The target was a bacterial HTH HARE-type domain-containing protein, or possibly one domain of it, with the sequence: MENQQEIILKTLEILLEIQLSSVKKALGKDVSKSNIIRRKSVKRKSMIEYCVQILTGEQGPLHVDKLVNILEERFGRVTDRDPLSSALAKKAKQGLLVRRVSPAMFEILS

The starting antibody Fv, numbered sequentially along each chain, was: VH: QVQLQQSGTELKKPGASVKISCKATGYTFTKYAIEWIKQRPGHGLEWIGEILIRSGYTNYNENFKGKATFTANTSSNTVYMQLSSLTSEDSAVYYCARYHNDAPLAYWGQGTLVTVSA VL: DIVMTQSQKFMSTSVGDRVSVTCKASQNVNDFLAWYQEKPGQSPKTLIYSASNRFSGVPDRFTGSASGTDFTLTITNVQSEDLAEYFCQQYLSFPYTFGGGTKLEIK

Predicted complex (target, then binder):
Amino acid sequence: MENQQEIILKTLEILLEIQLSSVKKALGKDVSKSNIIRRKSVKRKSMIEYCVQILTGEQGPLHVDKLVNILEERFGRVTDRDPLSSALAKKAKQGLLVRRVSPAMFEILS
Amino acid sequence: QVQLQQSGTELKKPGASVKISCKATGYTFTKYAIEWIKQRPGHGLEWIGEILIRSGYTNYNENFKGKATFTANTSSNTVYMQLSSLTSEDSAVYYCARYHNDAPLAYWGQGTLVTVSA
Amino acid sequence: DIVMTQSQKFMSTSVGDRVSVTCKASQNVNDFLAWYQEKPGQSPKTLIYSASNRFSGVPDRFTGSASGTDFTLTITNVQSEDLAEYFCQQYLSFPYTFGGGTKLEIK
């Protein structure tokens, strides 16, 4: 079972911070350095960045179906095959990050 | 609450093998990889490898190929690491750990001490 | 293998101080860099992932930053409970590798 109580409590914390910021603004206080600003500093990696990580560890190309499986099993990221394949093919056509070996087969660009 | 509960201390002789368990609770066992780490005083931390539970896909540090073997039992939500042909170099604390999002070792087990001596 | 170097093996500081633990990667790891805290008698605990993201429940006095292959864990307003060993780890490329650790002592 995932840590649902922690997720719920963190969601409540964010909501309470937003409410506090609104009250501070209504009272004429400076909210520019509130906890809400701190929350925006968290950056999530893109699916392409995760694919680079996966392909960097491989000795040879992987089929996009395997990339989809590893994205979920290693990183907990669920993605659709076709949008991922299209994004990887676009990067490969641009000569960036990956190369396309055959249809739906990608490897790291050394 | 995600928890990784490891089996207890092992005292072994050279040439024996040992099997360390890592029981996972608080999440869907098959959704996340389990990583294994070795800690020796004076030698720091070493990544042994990982097992992706649903597929059974494994990745081993080259230094541990032939030494370590990962298996999983989805009925008991438990991952195992077997260490073969033990030597004094295998005396260490061994940890299992789990990914959370893009944090690779987000949750750690309590560690299992293995001591190999004649 | 990518070598992670923590050049300071020991650091000593006082409660309320600011301290920085450094880590250098032998090659580009992008932002696939994590920091761990190991307190005496306890398992390691994740502090930072993706070079600068705090893990859940980590106080905001811990911050991670990066410049190229140089990575820094900064602890402000050091507390007595920060007595620990701190490790960096890269997770871009197999095998994942750790720094040698930095022991922080609190006066």

All structures and binding outcomes described here were computed, and none was measured in an experiment.

The first step made the mutation heavy A33F in CDR-H1, where the alanine formed a backbone-to-backbone hydrogen bond with target E73. Computed binding went down sharply, and the variant could not be placed on the target with confidence. Phenylalanine retains the backbone groups needed for that bond, so its ring was probably too bulky for so close an approach. The starting design remained the parent.

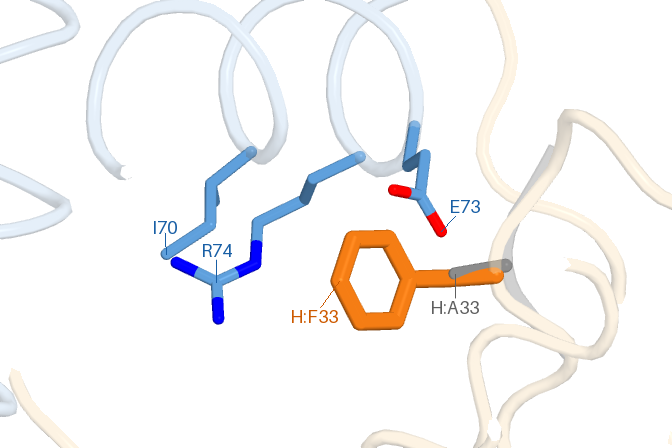
Heavy A33F laid onto the parent's pose near target I70, E73 and R74, with the old side chain in gray, the new one in orange and target residues in blue. The close-ups each come from a single predicted structure, whose polar contacts are dashed; the text counts only contacts that most of the models share.

The second step combined heavy Y32L, heavy L52S and light Y96F. Heavy Y32 had rested against target G76, heavy L52 had packed on target I70 and E73, and light Y96 had hydrogen-bonded to target Q53. The combination was predicted to impair binding severely and was discarded. No reliable pose emerged. Lost nonpolar surface on the heavy chain and the missing hydroxyl on the light chain were both plausible causes, but they could not be separated.

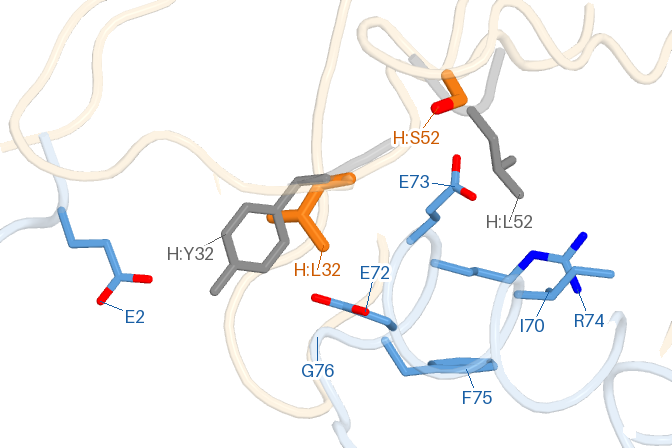
Heavy Y32L and L52S laid onto the parent's pose, near target I70 and E72 to G76.

Heavy A33N came next, together with heavy N101G and D102G in CDR-H3. Heavy A33 held its backbone bond to target E73, heavy N101 only grazed target R44, Y50 and F75, and heavy D102 packed on target K45 and Y50, hydrogen-bonding to the latter. Computed binding fell steeply, leaving the pose uncertain and the parent unchanged. Adjacent glycines may have loosened the loop while removing its acidic side chain, and asparagine may have crowded heavy position 33.

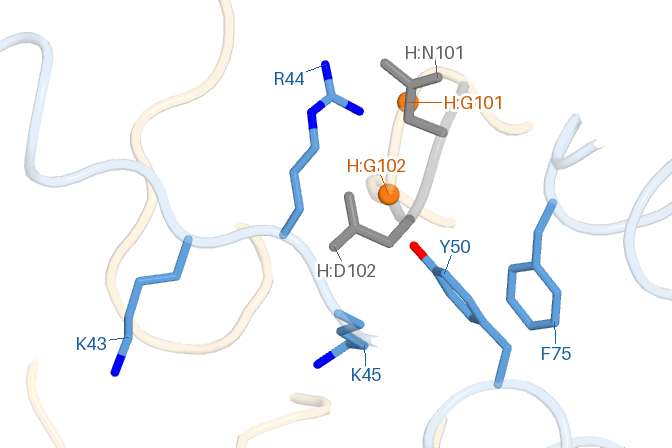
Heavy N101G and D102G laid onto the parent's pose, near target K43, R44, K45, Y50 and F75.

In CDR-H2, heavy E50W replaced a glutamate that formed a salt bridge with target R74. This mutation was predicted to impair binding greatly and was not kept. The variant had no dependable bound arrangement. Tryptophan can stack against arginine, but here it probably took up too much room while leaving the positive charge without its partner.

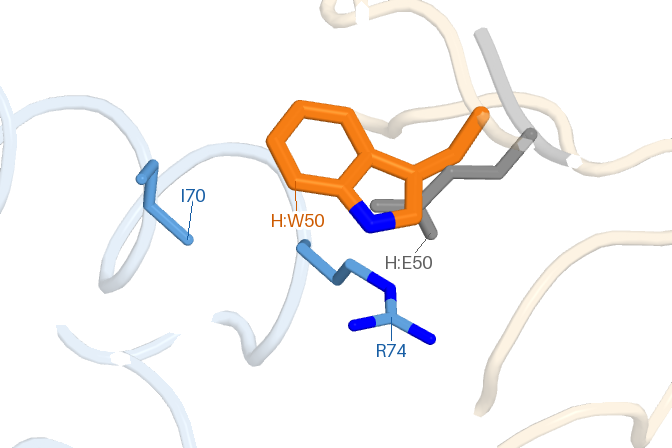
Heavy E50W with target I70 and R74.

The fifth step introduced light L92Y in CDR-L3, where leucine packed on target Q53. Computed binding went up, and the variant became the parent. The pose shifted, with the tyrosine covering target V52 as well as Q53, and light F32 gaining contact with target Y50. The broader aromatic side chain seemed to suit this helical surface, although some of the benefit may have come from the repositioning.

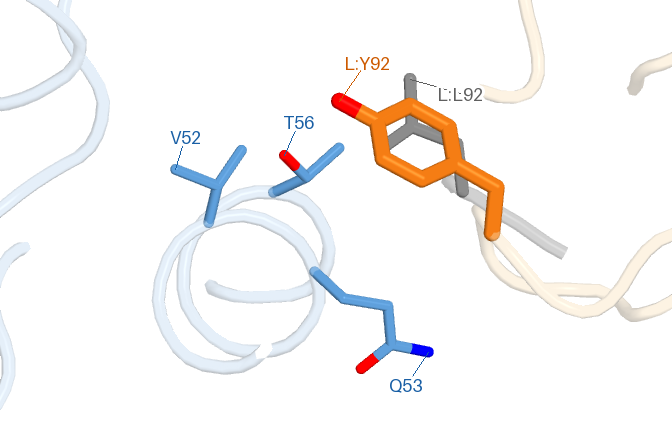
Light L92Y with target V52, Q53 and T56.

Two residues along, light F94Y added a hydroxyl to a ring that lay against target R74. Computed binding dropped markedly, so the phenylalanine was retained. The tyrosine hydrogen-bonded to target R74 instead of packing on it, and light Y92 lost its packing on target Q53. Accommodating the hydroxyl may have displaced the loop at a cost that the new bond could not repay.

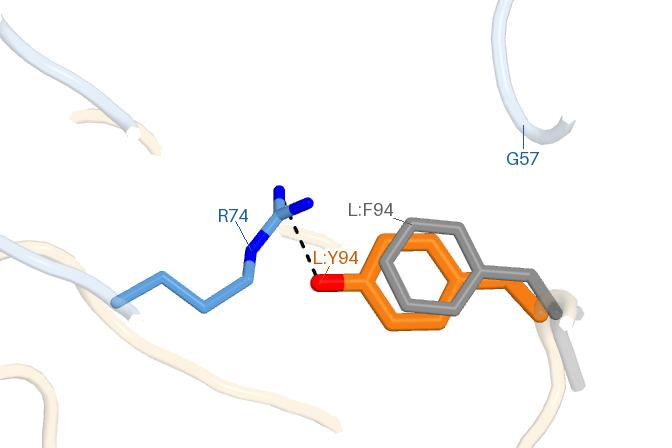
Light F94Y with target G57 and R74.

Heavy L52M then exchanged the branched leucine on target I70 and E73 for a longer, more flexible side chain. Computed binding was essentially unchanged, and the parent stayed as it was. Methionine preserved the packing and also reached target R74, suggesting that either hydrophobic residue covered this patch adequately.

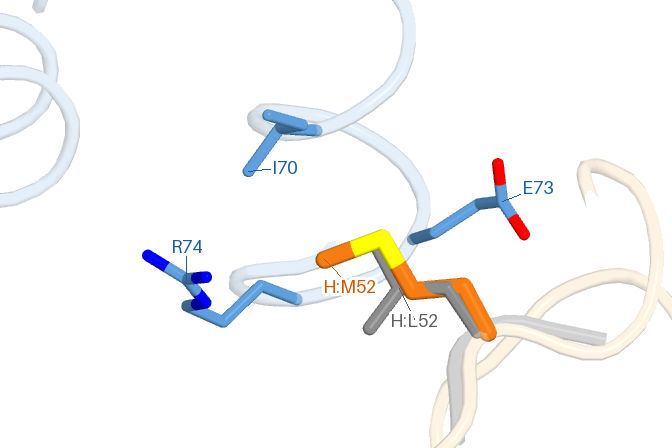
Heavy L52M with target I70, E73 and R74.

The eighth step joined heavy Y99F, heavy D102T and light S50R. In the parent, heavy Y99 packed on target R74 and F75, while heavy D102 now formed salt bridges with target R44 and R77 and a hydrogen bond with target Y50. Light S50 merely brushed target K43 and K45. The set was predicted to impair binding heavily and was dropped, having yielded no trustworthy pose. Removing an acid and adding an arginine beside a basic surface probably worsened the electrostatics, though no single mutation could be blamed.

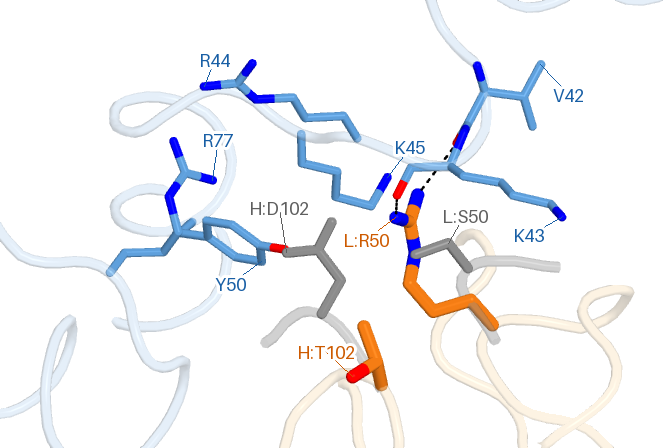
Heavy D102T and light S50R with target V42 to K45, Y50 and R77.

Heavy L52M was then tried with heavy N59Y and D102E. Heavy L52 lay on target I70 and E73, heavy N59 in CDR-H2 made only slight contact with target R74, and heavy D102 engaged target R44, R77 and Y50. Together the mutations were predicted to improve binding, and all three were carried forward. The methionine again reached target R74, and the tyrosine both packed on and hydrogen-bonded to target E58. The glutamate kept the aspartate's polar interactions while adding packing on target Y50 and R77. Since methionine alone had been neutral, the gain probably involved one or both of the other mutations.

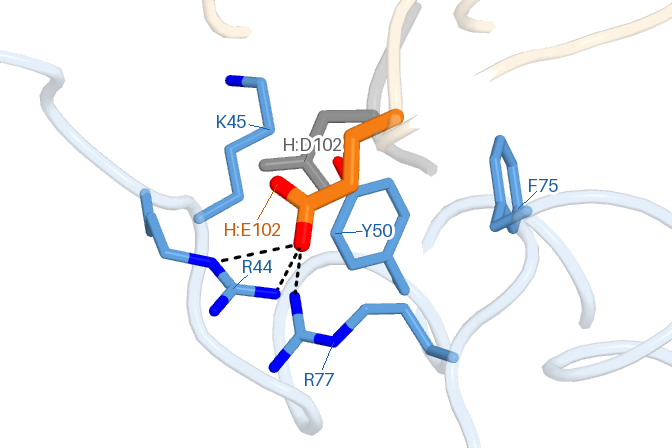
Heavy D102E with target R44, K45, Y50, F75 and R77, the parent laid onto the new pose.

The tenth step made light R54S in CDR-L2, at an arginine with no consistent target contact. Computed binding held about level, and the mutation was not adopted. The serine packed on and hydrogen-bonded to target K40, but this apparently peripheral contact may have been too exposed to contribute much.

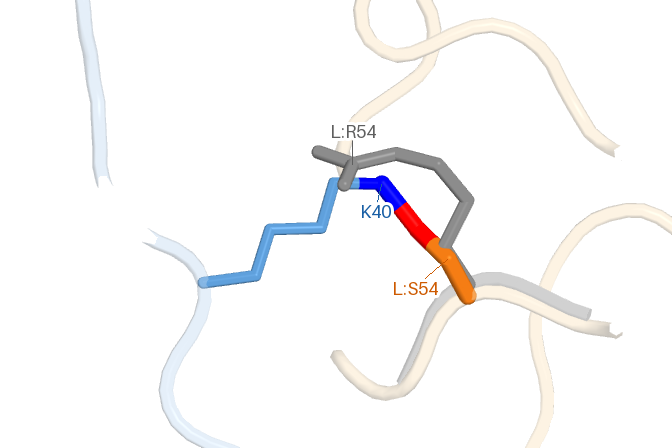
Light R54S with target K40, the parent laid onto the new pose.

On the other chain, heavy R54T altered a CDR-H2 arginine that formed salt bridges with target E72 and E73, and also packed on E73 and bonded to it through the backbone. Computed binding went down, so the arginine stayed. Threonine kept only the backbone bond. Heavy I53 gained a backbone bond to target E73, while light Y92 lost its packing on target Q53. A short, neutral side chain probably could not replace a long cation at this acidic part of the helix.

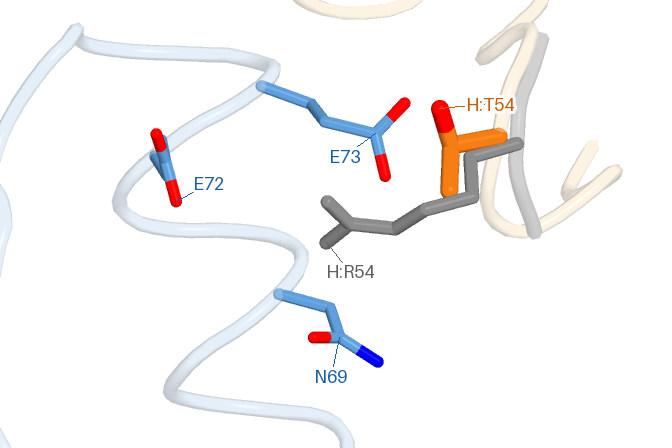
Heavy R54T with target N69, E72 and E73.

In the same loop, heavy Y57S removed a ring that packed on target K66 and I70. The mutation was predicted to impair binding and was set aside. Serine made no lasting contact, and the backbone bond from heavy R54 to target E73 disappeared, as did the hydrogen bonds from heavy S55. The ring thus seemed to hold its neighbors in place as well as covering the target.

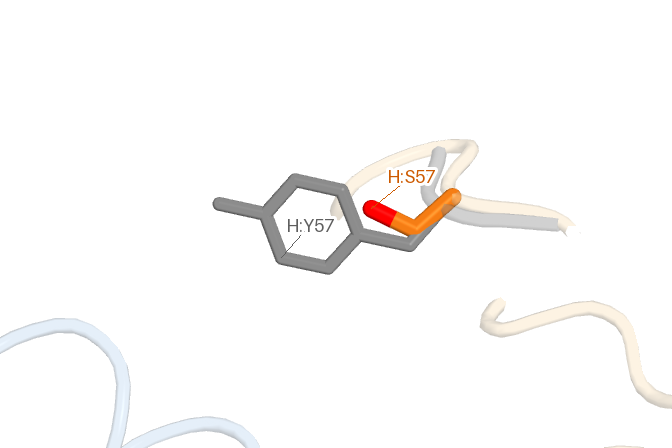
Heavy Y57S, with the parent laid onto the new pose and no target residue close enough to be drawn.

The thirteenth step combined heavy Y59P with light Y49R and S50V. Heavy Y59 had packed on and bonded to target E58, whereas light Y49, a framework residue, and light S50 had lightly touched target V42 and K45, respectively. Computed binding went down substantially, and the parent was retained. The proline only skimmed target R74, the arginine found no steady partner, and the valine packed on target K45. Heavy Y99 gained a bond to the backbone of target F75, but heavy E102 lost its packing on target Y50 and R77, and light Y92 its packing on target Q53. The lost E58 contact, a proline-constrained backbone and added charge near a basic loop could each have contributed.

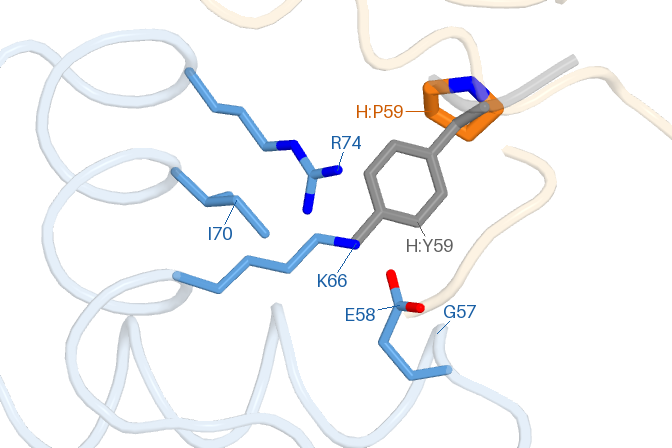
Heavy Y59P with target G57, E58, K66, I70 and R74.

Heavy E102A followed, truncating the glutamate that formed salt bridges with target R44 and R77, bonded to target Y50, and packed on Y50 and R77. Computed binding declined, and the glutamate was kept. Alanine barely reached target Y50 and F75, and new packing of light Y92 on target T56 did not compensate. This single mutation supported the inference that the basic patch favored an acidic partner.

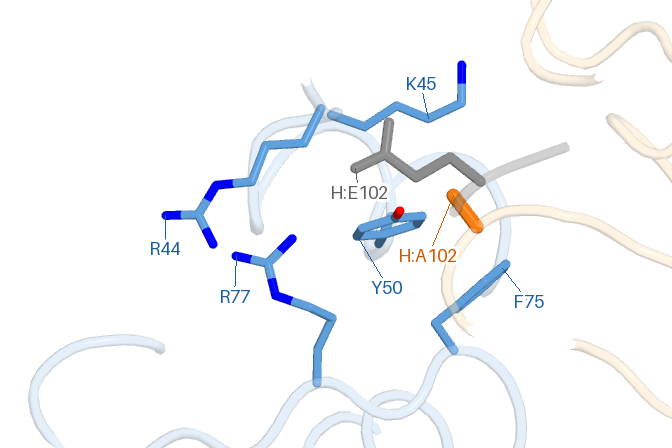
Heavy E102A with target R44, K45, Y50, F75 and R77.

Back in CDR-H2, heavy S55G changed a serine that hydrogen-bonded to target E73 through both backbone and side chain. It was predicted to impair binding and was not carried forward. Only the backbone bond survived, while heavy Y57 lost its packing on target I70 and light Y92 on target Q53. The hydroxyl probably helped to secure the loop, which glycine may also have made more flexible.

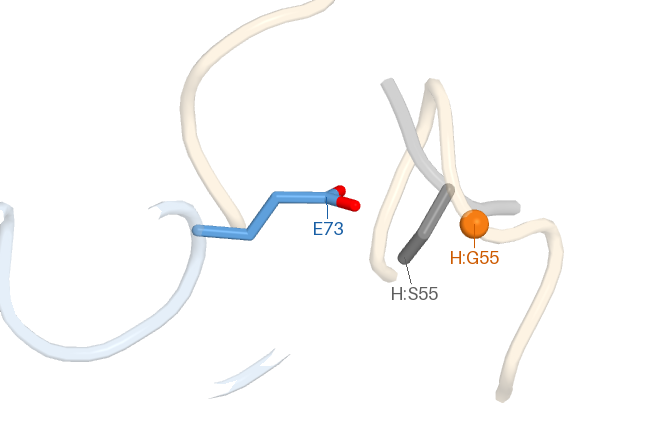
Heavy S55G with target E73.

The sixteenth step introduced heavy Y32K in CDR-H1, where the tyrosine by now scarcely touched target E73. Computed binding went up, and the variant became the parent. The lysine made only glancing contacts with target E72, E73, F75 and G76, which did not explain the gain, although its charge may have complemented the nearby glutamates. Elsewhere, heavy Y57 gained a hydrogen bond to target N69, and backbone bonds formed from heavy E102 to target F75 and from light Y92 to target T56. Heavy E102 lost its bond to target Y50, and light F94 its packing on target R74.

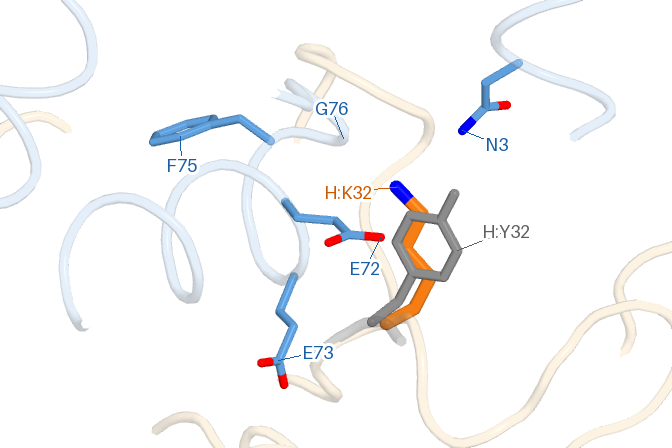
Heavy Y32K with target N3, E72, E73, F75 and G76.

The best design overall therefore carried heavy Y32K, L52M, N59Y and D102E with light L92Y. Its interface was modelled with confidence, and its computed binding was far above that of the starting design. Its sequence was: VH: QVQLQQSGTELKKPGASVKISCKATGYTFTKKAIEWIKQRPGHGLEWIGEIMIRSGYTYYNENFKGKATFTANTSSNTVYMQLSSLTSEDSAVYYCARYHNEAPLAYWGQGTLVTVSA VL: DIVMTQSQKFMSTSVGDRVSVTCKASQNVNDFLAWYQEKPGQSPKTLIYSASNRFSGVPDRFTGSASGTDFTLTITNVQSEDLAEYFCQQYYSFPYTFGGGTKLEIK

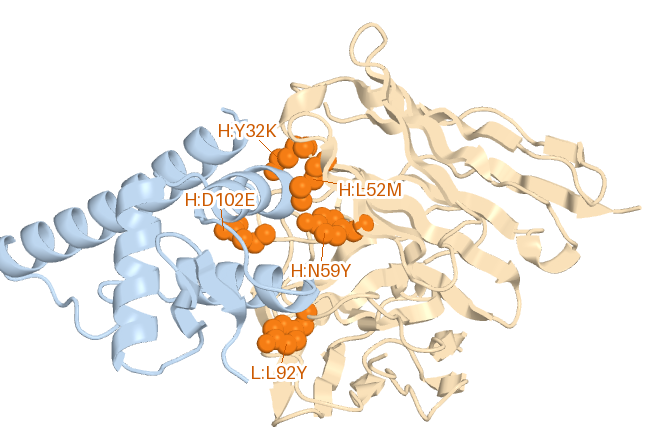
The whole final complex, with the target in pale blue, the binder in pale orange and side chains that differ from the start as orange spheres.

Taken together, the predictions favored a binder that matched the target's charges locally. Heavy R54 supplied a long cation for target E72 and E73, heavy E50 an acid for target R74, and heavy E102 an acid for target R44 and R77. Around target E73, they favored a small residue at heavy 33, a hydroxyl at heavy 55, and leucine or methionine at heavy 52. Tyrosines suited heavy 57 over target K66 and I70, light 92 over target V52, Q53 and T56, and, less certainly, heavy 59 against target E58. Lysine was preferred at heavy 32, for reasons that remained unclear. Heavy Y99 and light F32, Y91 and Y96 also lined the modelled interface but were never varied alone.

The predictions disfavored large rings at heavy 33 and 50, a hydroxyl on light F94, and trimming the side chains at heavy 54, 55, 57 and 102. Added arginines near the target's basic K43 to K45 loop also appeared unfavorable, though they were tried only in combinations. An extra contact was not in itself enough to raise computed binding, particularly when it lay at the periphery or disturbed existing packing.